The target is a DUF968 domain-containing protein from Caulobacteraceae bacterium.

Target sequence: MVAHPKLNPIRDRKYLDWLRTQPCLIEGIKGENVEPCHISTMGKGIKSSDDECIPLFHHHHAKAHSLGEVRYLFDHLPLPVLRRMLKLYAKQLYQEYKRETN

Starting minibinder: SEEEKEFRKKHLKIAEVVIEKLKEDIGKEFSKEELKEIFEQIAKFLAIMFRINLEELESFKEKLENQ

This is the structural model for those sequences.
């Protein structure tokens, strides 16, 4: 049960711009079409907090809306566990960004 | 390349922290055998995604089994 839902999601444009300069998380390669992908945007129409973002090439980001690409990589992993793992990863990536940029 | 090495080093470190937090987060929701299978699948993903060598993969698998 969520007793106190997050009322003020993080909105950090500089971080999202930084993610565009980072390698795609799937391919490990930088490129002009790497974009921030919000993990929890499905089902609500409202983007999740910016600290729940991962850098993906556009074609991976487009498939992530359907979860097809990510699910394919995890044949036996329950979807709720996959989402938790990706959220934790995204949050840790945001902390790394903050450490690098002080 | 040096960029690829730095990418793998950085994200391997992040993955270690994530694995510890995930185990705490889901550790009571699944049986020991289910957790072993879950973290085995995560280790396989990390090997593919970050191109880690076999020694590093086995180290991650040992961490999963000993927790």
């Amino acid at each position: 049960m969520v007793a106190h839902p997050k009322l003020n999601p993080i909105r950090d444009r500089k971080y999202l711009d930084w993610l565009r300069t980072q390698p795609c998380l799937i391919e490990g390669i930088k490129g002009e079409n790497v974009e921030p992908c919000h993990i929890s945007t499905m089902g609500k129409g409202i983007k999740s907090s910016d600290d729940e973002c991962i850098p993906l090439f556009h074609h991976h980001h487009a498939k992530a809306h359907s979860l097809g690409e990510v699910r394919y990589l995890f044949d036996h992993l329950p979807l709720p566990v996959l989402r938790r793992m990706l959220k934790l990863y995204a949050k840790q990536l945001y902390q790394e960004y903050k450490r690098e940029t002080n | 390349s040096e960029e690829e090495k730095e990418f793998r080093k950085k994200h391997l470190k992040i993955a270690e922290v994530v694995i510890e937090k995930l185990k705490e987060d889901i550790g009571k929701e699944f049986s020991k055998e289910e957790l072993k299978e879950i973290f085995e699948q995560i280790a396989k993903f990390l090997a593919i995604m970050f191109r880690i060598n076999l020694e590093e993969l086995e180290s991650f698998k040992e961490k999963l089994e000993n927790q």

All structures and binding changes described here come from computational modelling of the interface, and none is measured.

## Mutant 1

I14V+L22F alters the binder's first helix, where I14 rests against target Y89 and Q92, and L22 against target R84, M85 and L88. The mutant underperforms the starting design in silico by a wide margin. It cannot be placed reliably on the target, so contacts offer no explanation, and the starting design remains the incumbent.

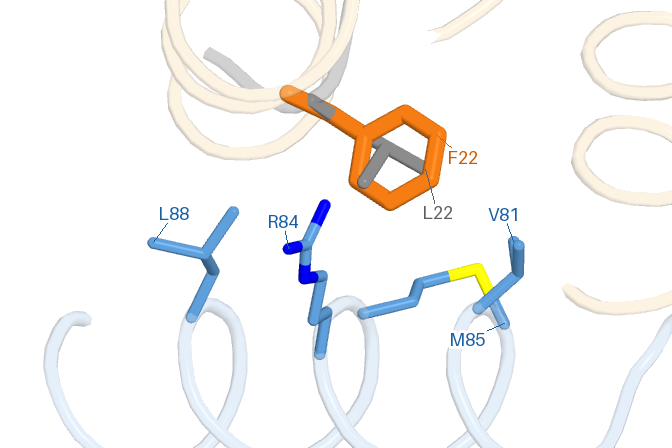
L22F beside target V81, R84, M85 and L88, with the old side chain in gray, the new one in orange and target residues in blue. Here and below, any dashes link polar atoms that lie close in one sampled model; the text counts only contacts that most of the models share.

## Mutant 2

L46F+I52L changes a residue in the binder's second helix and one in the following loop, neither of which consistently touches the target. The pair is predicted to be beneficial and is carried into the new incumbent. F46 reaches target M85 and Y89, while L52 stays unengaged. The larger aromatic ring plausibly fills hydrophobic space that leucine leaves empty, although it is not tested alone. Elsewhere, binder E3 gains a salt bridge to target K30, and binder D25 loses one to target R84.

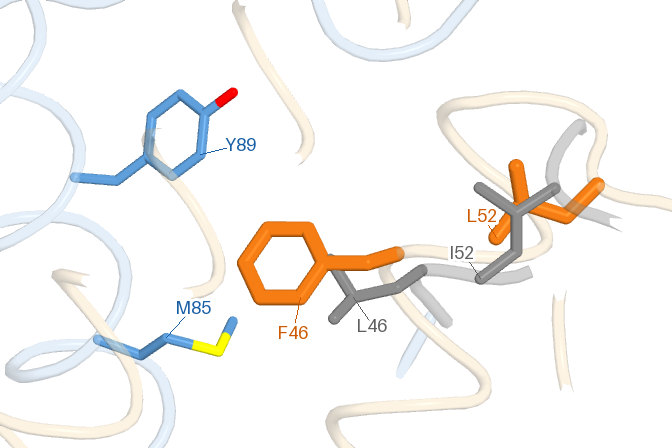
L46F+I52L, shown with target M85 and Y89.

## Mutant 3

L22F+F30L exchanges residue types between binder L22, which meets target R84, M85 and L88, and the loop residue F30, which covers target V81. In silico, the mutant greatly underperforms the incumbent. F22 retains M85 and L88 but not R84, L30 disengages, and the salt bridge from binder E29 to R84 disappears. Poorer coverage around V81 and R84 probably outweighs the contacts gained elsewhere.

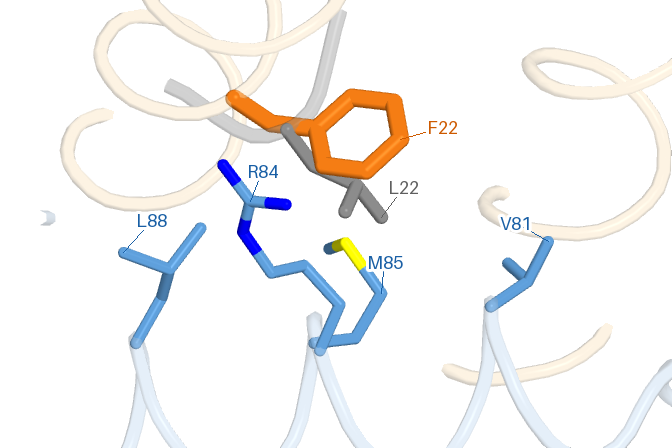
L22F with target V81, R84, M85 and L88.

## Mutant 4

V18L+L22I modifies successive turns of the first helix. Binder V18 lies against target L88 and Y89, and L22 against target R84, M85 and L88. The combination is predicted to be strongly deleterious. No trustworthy binding arrangement emerges, so it can only be conjectured that added bulk and shifted branching spoil the fit between the helices.

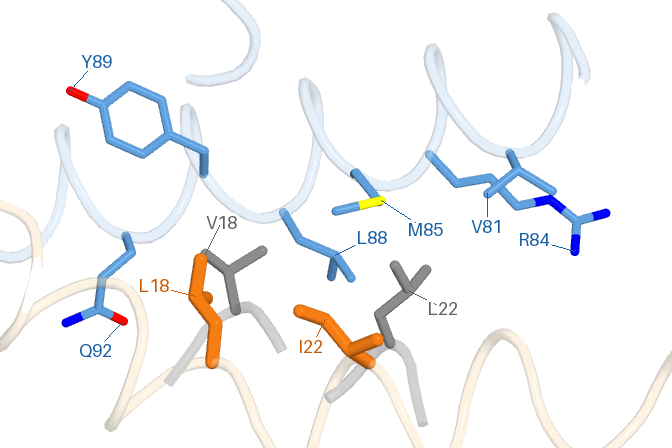
V18L+L22I with target V81, R84, M85, L88, Y89 and Q92.

## Mutant 5

L22G+I26V shortens two side chains in the binder's first helix: L22, over target R84, M85 and L88, and I26, over target V81 and R84. The mutant substantially underperforms in silico. G22 only grazes M85 and L88, and V26 scarcely reaches R84. The likely cost is lost hydrophobic burial, perhaps compounded by glycine's tendency to destabilize helices.

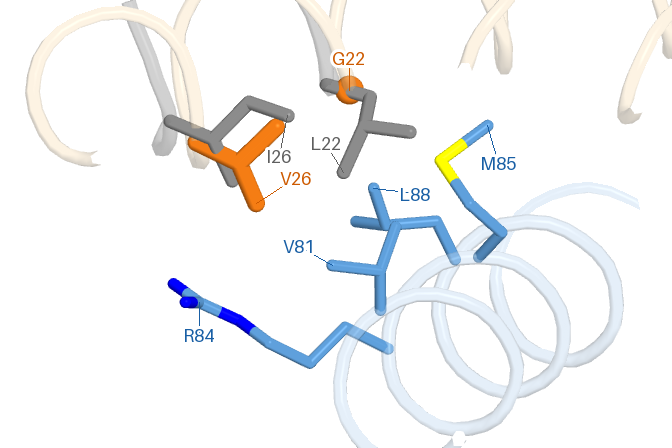
L22G+I26V with target V81, R84, M85 and L88.

## Mutant 6

E3A+L22I replaces binder E3, which forms a salt bridge with target K30, and L22, which contacts target R84, M85 and L88. The prediction is deleterious. A3 leaves the interface, I22 keeps R84 and L88 but misses M85, and binder K21 loses its hydrogen bond to target Q92. Isoleucine branches nearer the backbone, which may limit its reach. The setback is smaller than with V18L+L22I, suggesting that V18L contributes to that result.

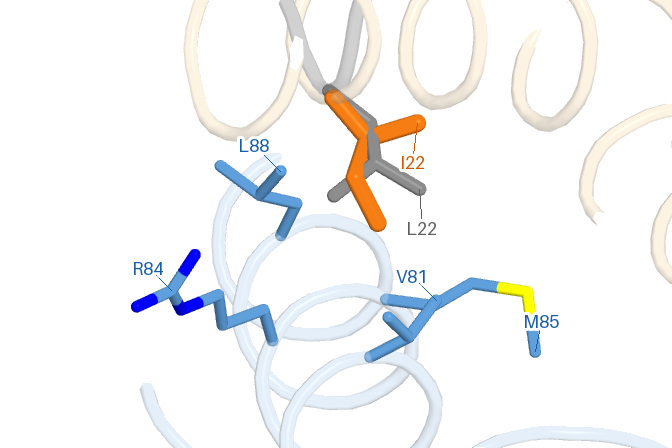
L22I with target V81, R84, M85 and L88.

## Mutant 7

I14W+I42Q affects both binder helices. I14 now contacts target Y89, Q92, L93 and E96, while I42 sits against target L77 and M85. A large deleterious effect is predicted. The modelled complex is too uncertain to yield contacts. Crowding by tryptophan and burial of a polar amide are both plausible causes.

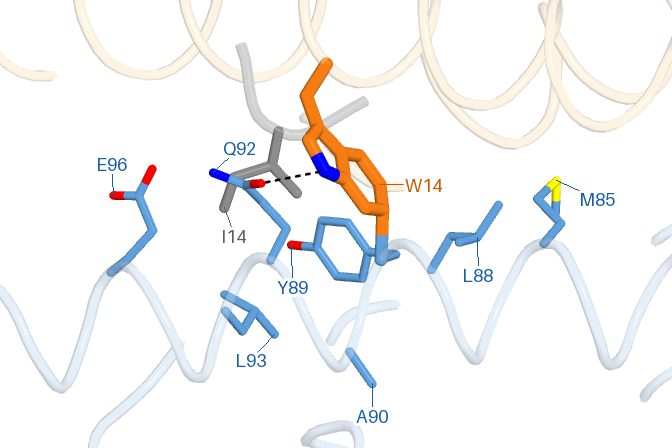
I14W with target residues including Y89, Q92, L93 and E96.

## Mutant 8

H11T+K21S substitutes two polar residues of the first helix. Binder H11 hydrogen-bonds to target Y89, and K21 lies along target L88 while hydrogen-bonding to Q92. This mutant underperforms the incumbent markedly in silico. T11 still touches Y89 and S21 still touches L88, but both hydrogen bonds vanish. The short hydroxyl side chains probably cannot reach the same polar partners.

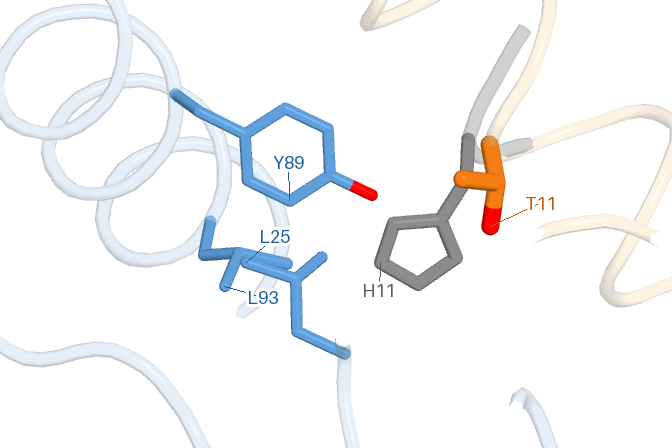
H11T with target L25, Y89 and L93.

## Mutant 9

D25E+M49R changes binder D25, in the first helix and only marginally touching target R84, and binder M49, in the second helix against target loop residues L25 and I26. The mutant outperforms the incumbent in silico by a wide margin and replaces it. The longer E25 reaches target L88. R49 touches target I26 and hydrogen-bonds to its backbone, while binder H11, V18 and I38 gain contacts with target P23, M85 and L77, respectively. Arginine plausibly suits this loop because it combines a long aliphatic stem with donors for exposed carbonyls, though the two substitutions share the credit.

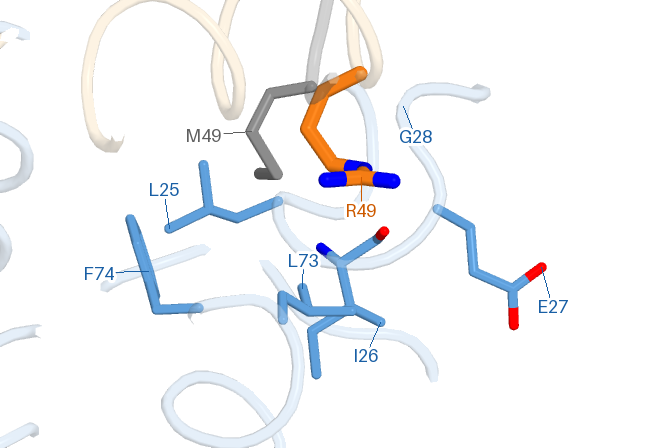
M49R with target L25, I26, E27, G28, L73 and F74.

## Mutant 10

I38W+F45E alters the second helix, where binder I38 contacts target L77 and V81, and F45 nestles among target L25, V70, L73 and F74. The pair is predicted to be deleterious. W38 trades V81 for P78 and a hydrogen bond to the backbone of target H76. E45 retains only F74, and binder Q41 loses its hydrogen bonds to the backbone of target D75 and H76. A carboxylate is probably a poor match for this hydrophobic patch.

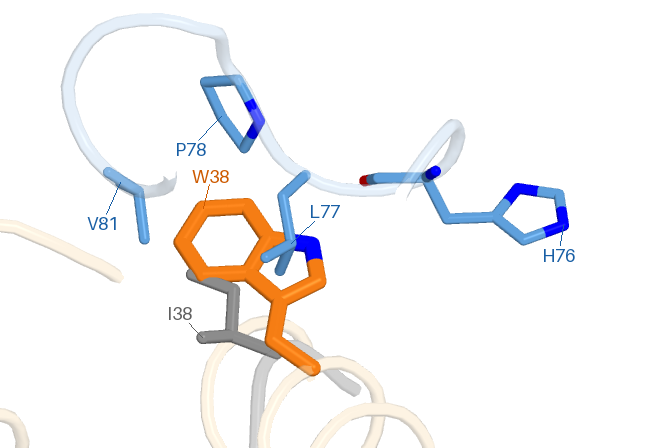
I38W with target H76, L77, P78 and V81.

## Mutant 11

V17K+I38Q replaces binder V17, beside target Q92, and I38, against target L77 and V81. The result underperforms severely in silico. K17 preserves the Q92 contact, whereas Q38 touches L77 and P78 but not V81, and binder Q41 again loses its bonds to the target backbone. Like tryptophan, glutamine may fit less well than isoleucine between L77 and V81, although a cost from V17K cannot be excluded.

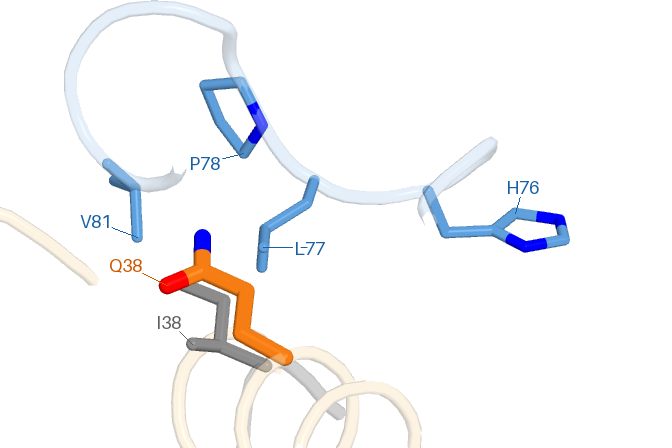
I38Q with target H76, L77, P78 and V81.

## Mutant 12

L22F+R49M enlarges binder L22, over target R84, M85 and L88, and reverts R49, which touches target I26 and bonds to its backbone. The substitutions are predicted to be highly deleterious. F22 keeps leucine's partners and adds target V81. M49 touches target L25 without the hydrogen bond, and binder K10 and H11 lose their links to target Q22 and P23, respectively. Looser anchoring of this loop is a likely factor, but every mutant carrying F22 fares poorly, so the ring may also be responsible.

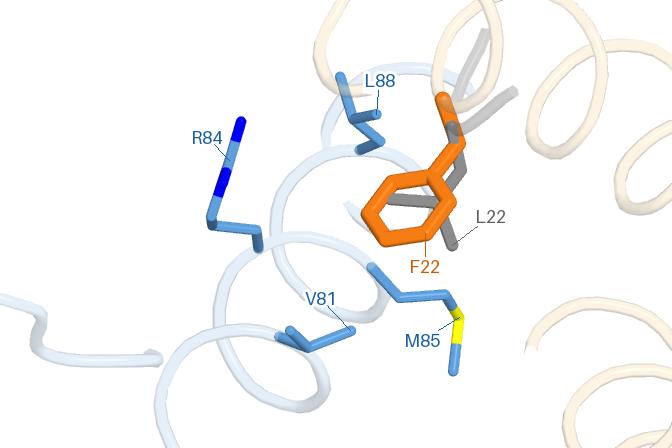
L22F alongside target V81, R84, M85 and L88.

## Mutant 13

K21E+F45H reverses the charge of binder K21, which contacts target L88 and hydrogen-bonds to Q92, and replaces F45 amid target L25, V70, L73 and F74. In silico, it underperforms considerably. E21 merely brushes target R84 and L88 and makes no bond to Q92, while H45 keeps only F74. Glutamate lacks lysine's reach and donor group, and the smaller, more polar histidine ring probably leaves the patch underfilled.

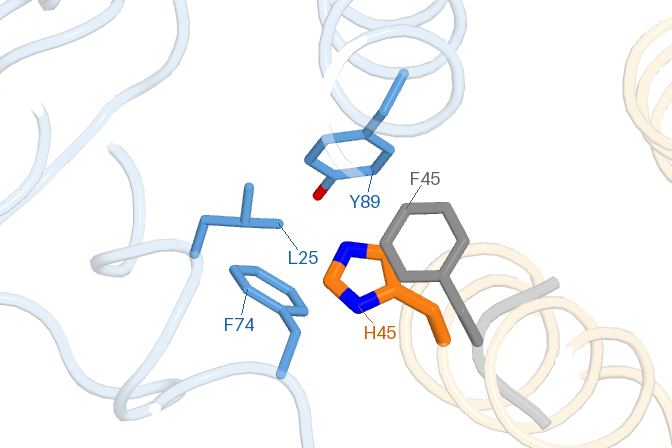
F45H with target L25, F74 and Y89, with the old binder superimposed on the new pose.

## Mutant 14

L22A+I38W changes binder L22, against target R84, M85 and L88, and I38, against target L77 and V81. The predicted effect is strongly deleterious, and the binder's position on the target is unresolved. Because I38W is compatible with a defined complex and a smaller loss when paired with F45E, truncation of L22 is the likelier cause.

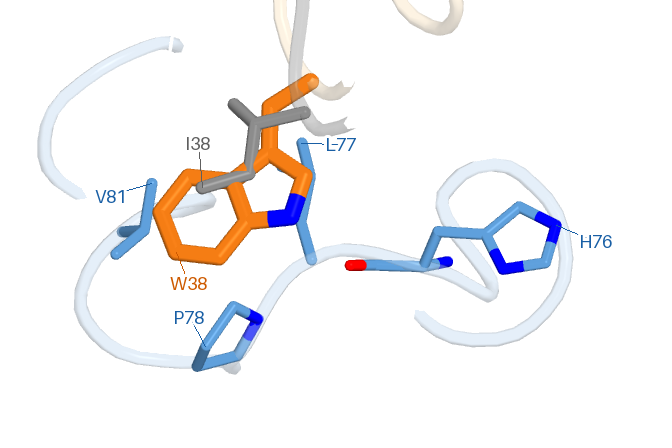
I38W alongside target H76, L77, P78 and V81.

## Mutant 15

F45W+R49N alters adjacent turns of the second helix. Binder F45 contacts target L25, V70, L73 and F74, and R49 touches target I26 and bonds to its backbone. The mutant greatly underperforms the incumbent in silico. W45 meets target L25, I26 and F74 but loses V70 and L73, while N49 touches target I26 without the hydrogen bond. The indole may be too large to seat as phenylalanine does, and asparagine too short to stand in for arginine.

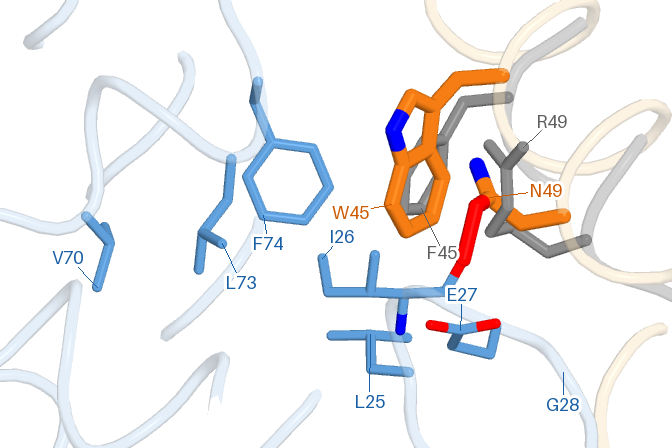
F45W+R49N with target L25, I26, E27, G28, V70, L73 and F74.

## Mutant 16

F7M+F46D removes two binder rings: F7, in the first helix against target P23 and K30, and F46, against target M85 and Y89. This change is predicted to be very deleterious. The model finds no dependable placement, leaving the cause open, though burying aspartate against methionine and tyrosine would be expected to carry a heavy desolvation cost.

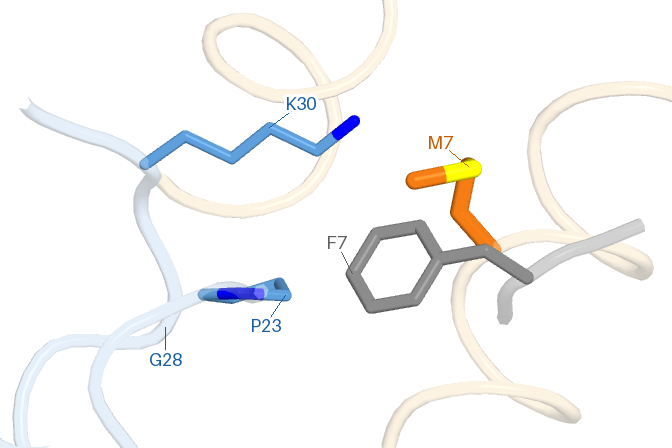
F7M with target P23, G28 and K30.

## Mutant 17

F45L+F46L substitutes neighboring binder phenylalanines. F45 contacts target L25, V70, L73 and F74, and F46 contacts target M85 and Y89. The double leucine mutant underperforms by a large margin in silico. L45 holds only F74, and L46 has no persistent partner, as in the starting design. Hydrophobicity alone appears insufficient here, and the size and flat shape of the rings probably matter.

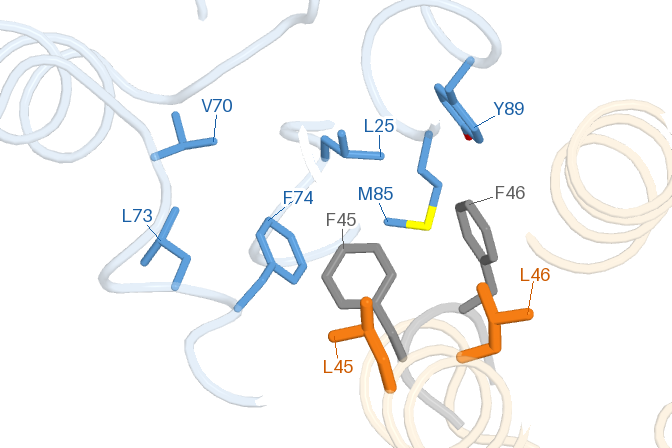
F45L+F46L with target L25, V70, L73, F74, M85 and Y89.

## Mutant 18

E29F+F46L replaces binder E29, a loop residue that forms a salt bridge with target R84, and F46, against target M85 and Y89. The prediction is again strongly deleterious. Neither new side chain engages the target consistently, and binder V18 loses target M85. Although binder R49 gains a bond to the backbone of target L25, this apparently cannot offset the missing charge pair and aromatic contact.

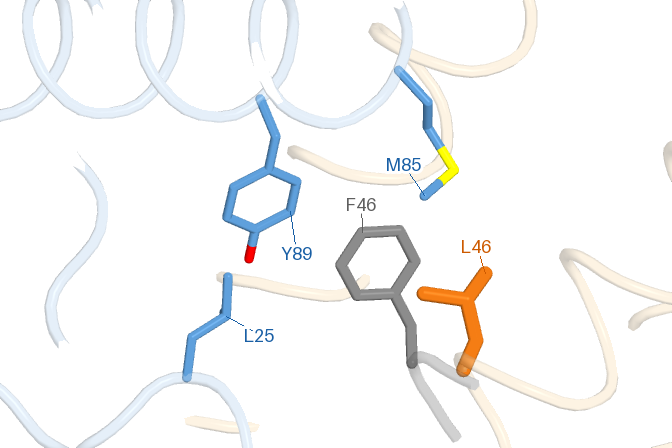
F46L with target L25, M85 and Y89.

## Final design and target preferences

The best design is mutant 9, which carries D25E+L46F+M49R+I52L. It substantially outperforms the starting design in silico, and its interface is predicted with confidence.

Final sequence: SEEEKEFRKKHLKIAEVVIEKLKEEIGKEFSKEELKEIFEQIAKFFAIRFRLNLEELESFKEKLENQ

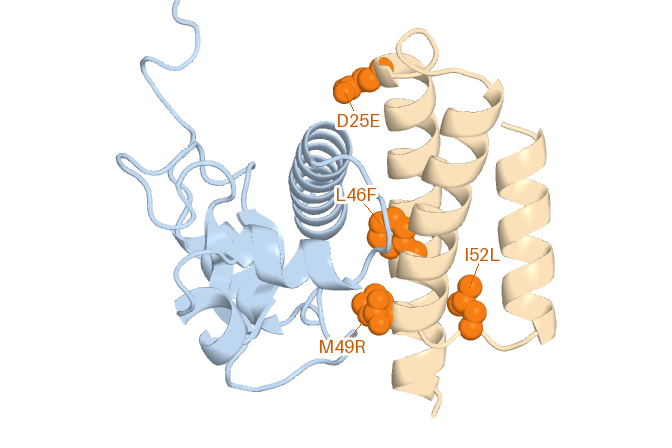
The final complex, with the target in pale blue, the binder in pale orange and side chains that differ from the start as orange spheres.

Because substitutions are always paired, preferences at single positions are inferences. The predictions favor closely fitted aliphatic residues along the target helix spanning V81 to Q92, supplied by binder I14, V18, L22 and I26, with I38 and I42 extending coverage to target L77. They favor phenylalanine at binder position 45, against target L25, V70, L73 and F74, and at 46, against target M85 and Y89. Binder F7 and F30 cover target P23 and V81, respectively.

Around this core, the predictions favor polar side chains long enough to reach their partners: binder H11 to target Y89, K21 to target Q92, E29 to target R84, and R49 to the backbone of target I26, with binder E25 lying against target L88. They disfavor replacing binder L22 with smaller, differently branched or aromatic residues, placing polar or charged groups on the hydrophobic patches, resizing the rings at 45 and 46, and shortening the hydrogen-bonding side chains at 11, 21 and 49.